The surface covered by this 67-residue minibinder is a largely hydrophobic stretch of a VRR-NUC domain-containing protein from Flavobacteriales, formed by strands and the helices and loops around them. The binder lies against it with three helices.

Target sequence: MTKEEILQQSVADYLRLQYSKILFCHIANERKTSPARGAKLKRLGVKSGMPDVMVFQPKFIKNGNNIIEGISNIGLAIELKIEPNKPSENQLKVLAHLKSVGWKCAVCYSFDESKTVIDDYFN

Starting binder: MSPAEIIDIVLDIMEEAGPYPSPELKEFYKAPAKIAEKRENGEEVTEEDRAEFRRAAERLLEALARR

Predicted complex (target, then binder):
């Protein structure tokens, strides 16, 4: 496994262990999808540069009475890199689009960075 | 690629991520796509659009509270 694949796996394992009831996707698991869905996602993902980790949990804004007043983010998207690699232009465009629809987006270069971003998102 | 198109991909990915994402979660993610598409096309986001999003968020919160 490459260093990047090891990072991706460690972040996915952290989410499974610490946030076990939260739905998330780790891009490296595409091989287990159906052929039709896999072909669609591969075509779009290769062209679009989809993030390595996507967490499908909204972050709510509550008032002093615990009543939902809004949503700060609709999900969390993380692109994982090992220095000196940087996100591609396509990856940055996808992150910008996700941000425009309300996703929290981050580029993380270590497990510790990813853990901090994930933990802050769930607080 | 438009924001609406990216949300369609997100919904496909969410279906792949788990065996049964809740109906409330699926509905919640559809409303941002509609609103983002309207903004991209210069269309007015109506009170009905906002109400749909609010209702989806409330239903999701109720479902989460049952856990």
């Amino acid at each position: 496994m490459t260093k990047e694949e090891i990072l991706q796996q460690s972040v996915a394992d952290y989410l499974r262990l610490q946030y076990s009831k939260i739905l998330f996707c780790h891009i490296a698991n595409e091989r287990k999808t159906s052929p039709a869905r896999g072909a669609k996602l591969k075509r779009l993902g290769v062209k679009s540069g989809m993030p390595d980790v996507m967490v499908f949990q909204p972050k709510f804004i509550k008032n002093g009475n615990n009543i939902i007043e809004g949503i700060s983010n609709i999900g969390l998207a993380i692109e994982l890199k090992i220095e000196p690699n940087k996100p591609s232009e396509n990856q940055l465009k996808v992150l910008a689009h996700l941000k425009s629809v309300g996703w929290k987006c981050a580029v993380c270069y270590s497990f510790d960075e990813s853990k901090t971003v994930i933990d802050d998102y769930f607080n | 690629m438009s924001p609406a198109e990216i949300i369609d991909i997100v919904l496909d990915i969410m279906e792949e991520a788990g065996p049964y994402p809740s109906p409330e979660l699926k509905e919640f993610y559809k409303a941002p796509a509609k609103i983002a598409e309207k903004r991209e096309n210069g269309e007015e986001v109506t009170e009905e659009d906002r109400a749909e999003f609010r209702r989806a968020a409330e239903r999701l919160l109720e479902a989460l509270a049952r856990r």

All structures and binding outcomes here are computed by a model, not measured. Each variant is compared with its parent, the best design so far, which at first is the starting binder.

What does Ala51Glu, in the binder's third helix, do to binding?

Prediction: Binding is essentially unchanged, and the parent stays. Ala51 has no consistent contact with the target to lose. The variant's placement is uncertain, however, so little can be said about the glutamate.

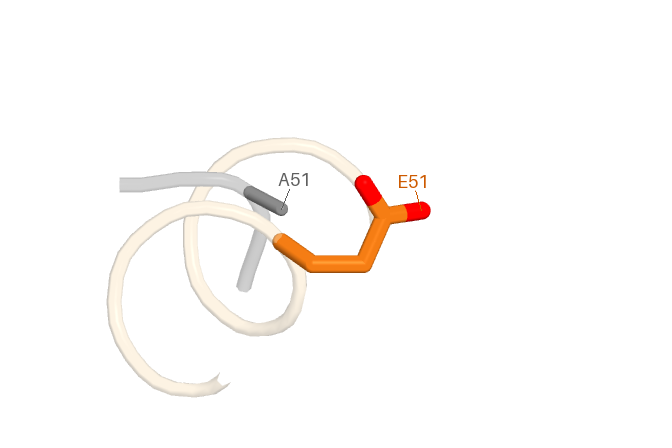
Ala51Glu is shown with the old side chain gray and the new one orange; target residues, blue in close-ups, are too distant to appear here. Throughout, dashed lines are the polar contacts of just the one model drawn; some don't hold up in repeat predictions, and the text doesn't count them.

How does Ile13Leu, in the first helix, compare with the parent?

Prediction: It is tolerated, but not adopted. Isoleucine rests against the target's Cys25, Met50, Met54 and Phe56. Its isomer keeps Cys25 and Met50 and trades the others for Leu41, while the binder's Ile7 leaves target Val101. This patch seems to accept more than one hydrophobic shape.

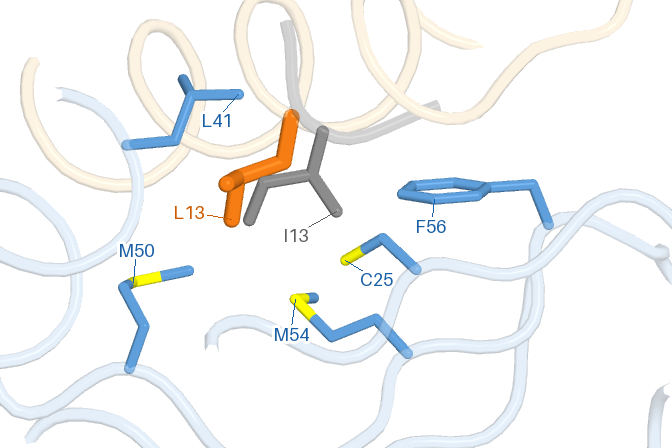
Ile13Leu is shown among target residues Cys25, Leu41, Met50, Met54 and Phe56.

What happens when Asp12His removes a negative charge from the first helix?

Prediction: Binding stays about level, so the parent is retained. Aspartate only grazes the target's Arg37, and histidine only grazes Leu44, which suggests a peripheral position. The binder's Ile7 again loses target Val101 without evident cost.

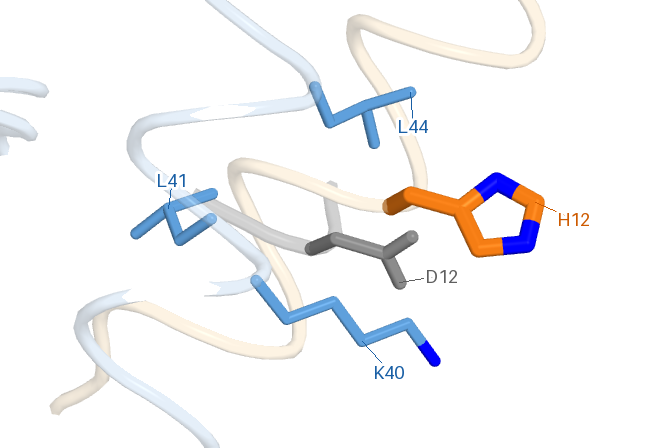
Asp12His appears beside the target's Lys40, Leu41 and Leu44.

Does Phe28Trp, in the second helix, help or hurt?

Prediction: It is expected to hurt and is dropped. Phenylalanine nestles among the target's Pro58, Ile71 and Ile74, whereas the tryptophan variant cannot be placed reliably. The larger ring may not fit between these loop residues.

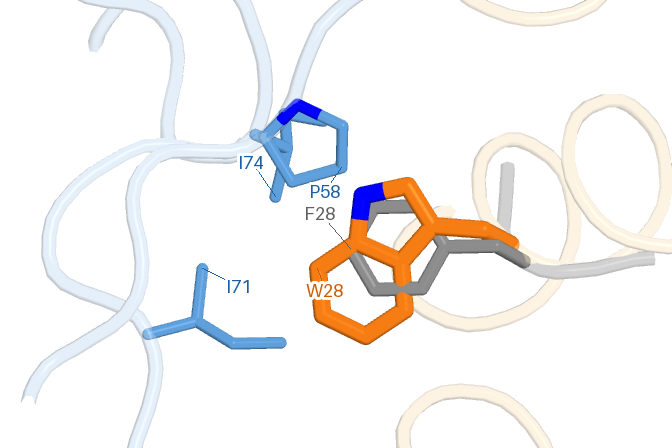
Phe28Trp is overlaid on the parent's pose, with target residues Pro58, Ile71 and Ile74.

What is the effect of Met14Arg in the first helix?

Prediction: Binding is weaker, and methionine stays. It lies against the target's Leu23 and Phe56; with arginine, no dependable binding arrangement emerges. A likely reason is the cost of burying a charge against nonpolar side chains.

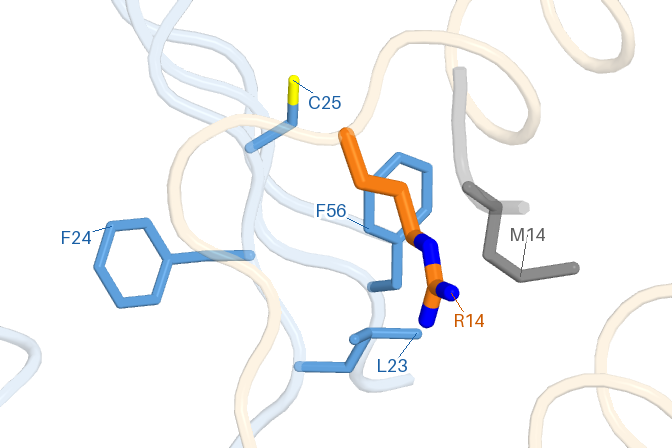
Met14Arg is superimposed on the parent's pose near the target's Leu23, Phe24, Cys25 and Phe56.

How does the binder respond when Ile13Val shortens a side chain in the first helix?

Prediction: The mutation is tolerated, with no gain to carry forward. Valine holds on to the target's Cys25 and Phe56 but no longer reaches Met50 or Met54. As with leucine, hydrophobic character appears to matter more here than the exact contacts.

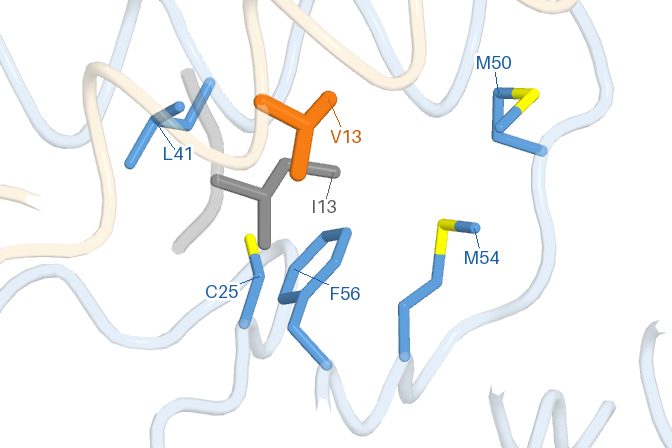
Ile13Val is drawn with the target's Cys25, Leu41, Met50, Met54 and Phe56.

What follows from Ile9Phe, which puts an aromatic ring on the first helix?

Prediction: Binding is about the same, and the parent stands. Isoleucine touches the target's Met50; phenylalanine also reaches Leu41, Leu44 and Gly45, and the binder's Ile13 picks up target Ile27. The contacts do not explain why this wider coverage brings no benefit.

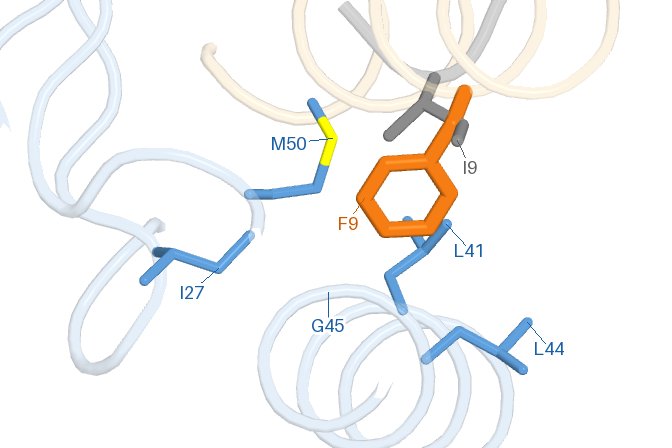
Ile9Phe is shown with target residues Ile27, Leu41, Leu44, Gly45 and Met50.

How do Ile6Glu, in the first helix, and Pro21Ala, in the loop after it, fare together?

Prediction: The pair is damaging and is discarded. In the parent, Ile6 meets the target's Val94, His97 and Leu98, and Pro21 meets Leu23. The variant's position on the target is uncertain. A carboxylate would plausibly suit that mostly nonpolar helix face poorly, but neither mutation is tested alone.

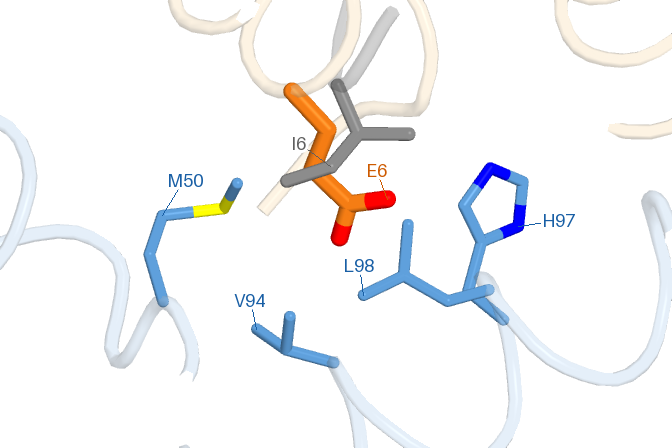
Ile6Glu is shown by the target's Met50, Val94, His97 and Leu98.

What about Phe28Met in the second helix combined with Leu60Lys in the third?

Prediction: Binding is reduced, so neither is kept. Both original side chains lean on the target's Pro58, with Phe28 also against Ile71 and Ile74, and the variant yields no trustworthy complex. Losing the ring, adding a charge, or both could disrupt this hydrophobic cluster.

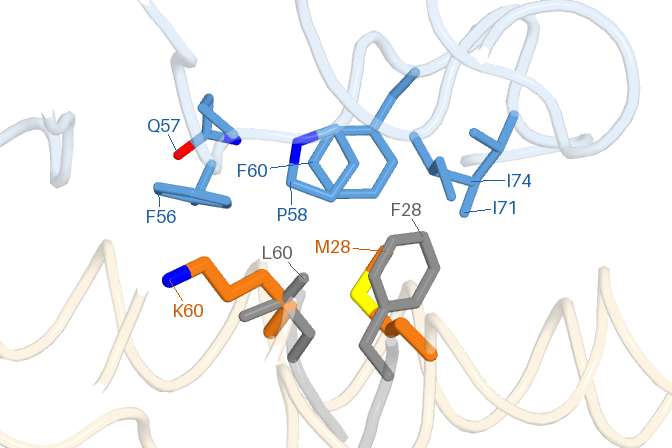
Phe28Met and Leu60Lys appear with target residues including Pro58, Phe60, Ile71 and Ile74.

What comes of pairing Ile13Asp in the first helix with Pro32Lys in the second?

Prediction: This variant is inferior by the score and is set aside. The parent's Ile13 sits on the hydrophobic patch around target Cys25 and Phe56, and its Pro32 touches target Ile74. The new contacts cannot be assigned with confidence. Burying aspartate where leucine and valine are tolerated is a plausible cause, though this pair alone cannot establish it.

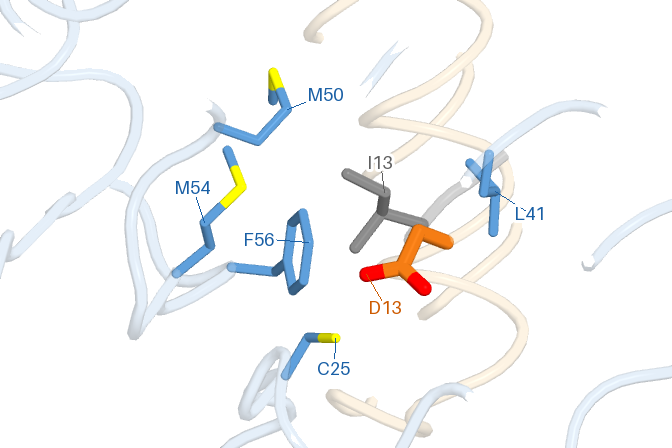
Ile13Asp is laid onto the parent's pose among the target's Cys25, Leu41, Met50, Met54 and Phe56.

How does Ile7Met, in the first helix, affect binding?

Prediction: Binding is stronger, and this variant becomes the parent. Isoleucine contacts the target's Val101, while methionine spans both Val101 and Ile74. The binder's Ile6 also gains Val101, although its Tyr29 loses target Trp103. The longer, flexible side chain probably fills the space between the target's helix and loop more fully.

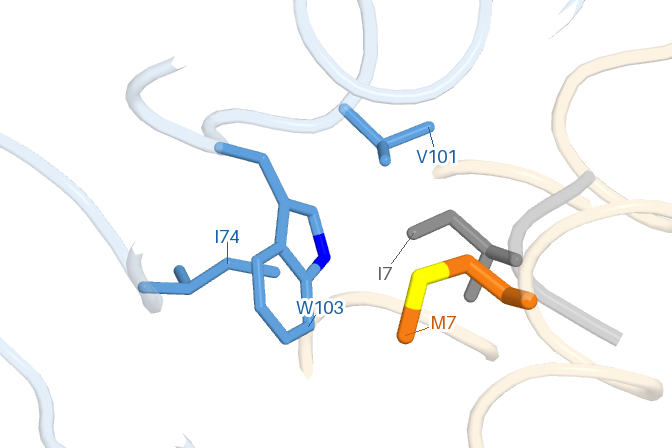
Ile7Met is drawn beside target residues Ile74, Val101 and Trp103.

What does Ile6Gly do in the first helix of this new parent?

Prediction: Binding is far weaker, and isoleucine stays. Ile6 fits against the target's Met50, His97, Leu98 and Val101, whereas glycine scarcely brushes Met50. The binder's Met1 and Ile9 lose target Val46, and new contacts from Met1 to target Val94 and Pro3 to target His97 do not compensate. Glycine likely removes an anchor and may also loosen the helix.

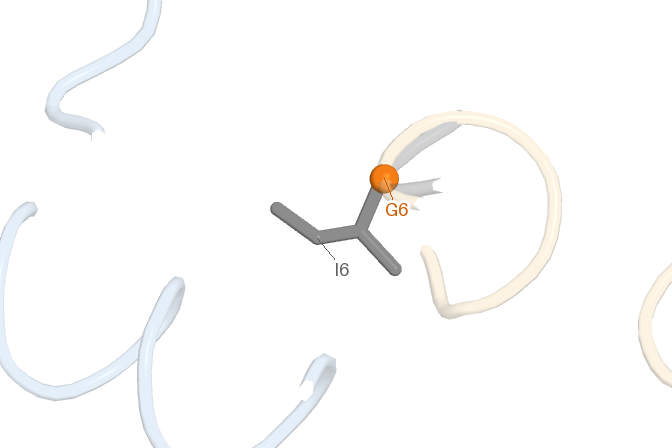
Ile6Gly is shown with the parent laid onto the variant's pose and no target residue near enough to draw.

Does Leu61Tyr, in the third helix, make a difference?

Prediction: It is expected to help and joins Met7 in the parent. Leucine contacts the target's Phe60 and Ile68. Tyrosine keeps both and adds Lys62, while the binder's Leu64 also settles against Phe60. A ring with a polar tip may suit this site, where hydrophobic residues border a charged one.

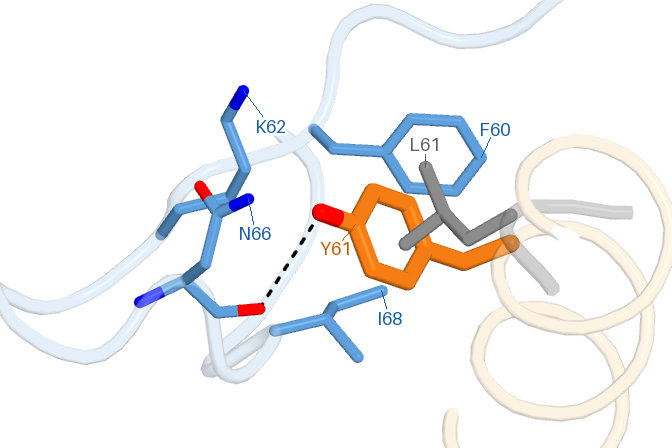
Leu61Tyr appears with the target's Phe60, Lys62, Asn66 and Ile68.

How does Pro32Lys, in the second helix, fare as a single mutation?

Prediction: It is advantageous and is carried forward. Proline touches the target's Ile74; lysine keeps that contact, reaches Val101 and hydrogen-bonds to its backbone. Elsewhere, the binder's Ile13 trades target Phe56 for Met54, its Leu25 leaves target Leu23, and its Tyr29 regains target Trp103 but loses a hydrogen bond to the Gln57 backbone. The benefit may come from lysine's reach or from removing a proline from a helix. It also points to aspartate as the problem in the earlier pairing with Ile13Asp, although the parent differs.

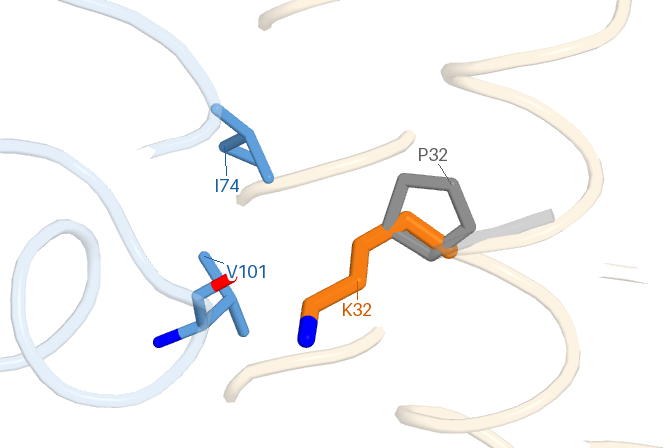
Pro32Lys is shown next to target residues Ile74 and Val101.

What results when Ile6Trp and Ile9Tyr are made together in the first helix?

Prediction: Binding is greatly reduced, and both isoleucines remain. Ile6 lies against the target's Met50, His97, Leu98 and Val101, and Ile9 against Ser48 and Met50; the variant finds no convincing position. Since phenylalanine is tolerated at position 9 in an earlier parent, crowding by tryptophan is the likelier cause, but tyrosine could contribute.

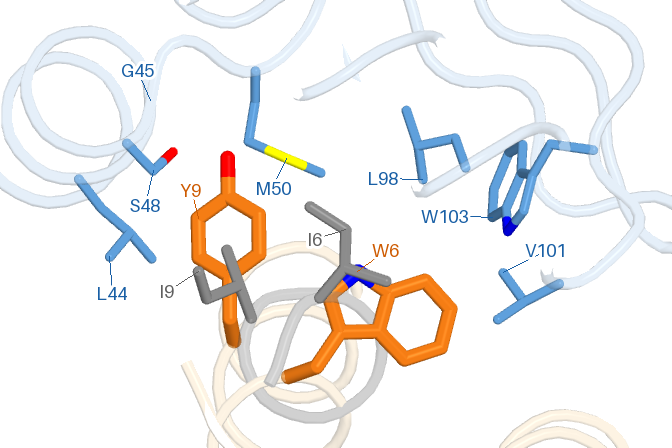
Ile6Trp and Ile9Tyr are overlaid on the parent's pose, with target residues including Leu44, Ser48, Met50, Leu98 and Val101.

What is the joint effect of Ala17Leu in the first helix and Pro21Ala in the following loop?

Prediction: Binding is improved, and both are adopted. Ala17 touches the target's Cys25, whereas leucine reaches Leu23, Glu30 and Phe56. Position 21 only skims Leu23 before and after. The binder's Leu64 gains target Phe60, and its Ile13 regains Phe56 while giving up Leu44, Met50 and Met54. Leucine's added packing is a plausible explanation, but a more flexible loop could also matter, and the two effects are not separated.

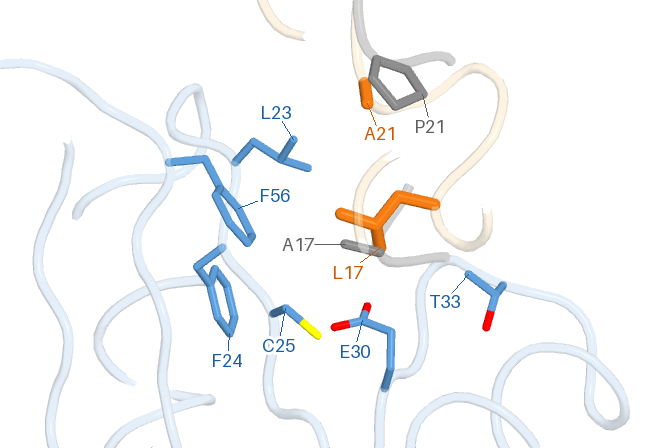
Ala17Leu and Pro21Ala are drawn with target residues including Leu23, Cys25, Glu30 and Phe56.

This last variant is the best overall, carrying Ile7Met, Ala17Leu, Pro21Ala, Pro32Lys and Leu61Tyr. Its predicted binding is far stronger than that of the starting design, and its interface is modelled with confidence.

Final binder: MSPAEIMDIVLDIMEELGPYASPELKEFYKAKAKIAEKRENGEEVTEEDRAEFRRAAERLYEALARR

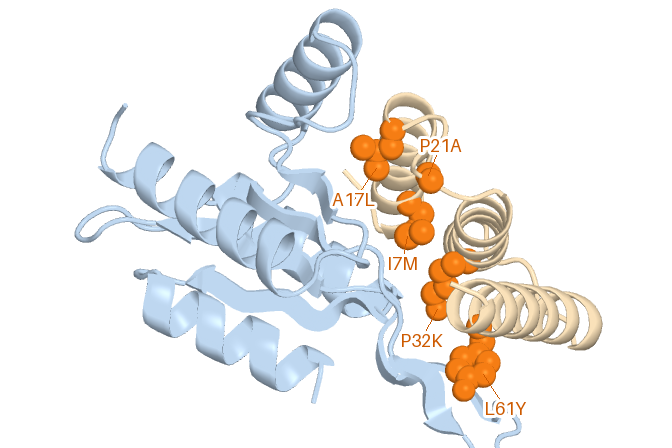
The final complex is shown with the target pale blue, the binder pale orange and the side chains that differ from the start as orange spheres.

The predictions favor a binder whose first helix presents a continuous hydrophobic face. They prefer isoleucine at position 6 against the target's His97 and Leu98, methionine at 7 bridging Ile74 and Val101, and an aliphatic residue at 13, where isoleucine, leucine and valine perform alike. The binder's Met14 and Leu17, the latter tested only alongside Ala21, extend that face over target Phe56.

On the other helices, the favored design sets Phe28 against the target's Pro58, Ile71 and Ile74, with the unvaried Tyr29 beside it. Its Lys32 reaches target Val101, though their hydrogen bond is absent from the final model, and its Tyr61 meets target Phe60 and Ile68 while hydrogen-bonding to Lys62.

The predictions argue against glycine at 6, arginine at 14 and tryptophan at 28. On the less certain evidence of paired mutations, they also discourage acidic residues at 6 and 13, a bulky ring at 6, and methionine at 28 together with lysine at 60. The single mutations tried at 9, 12 and 51 offer no predicted gain, even where they add contacts.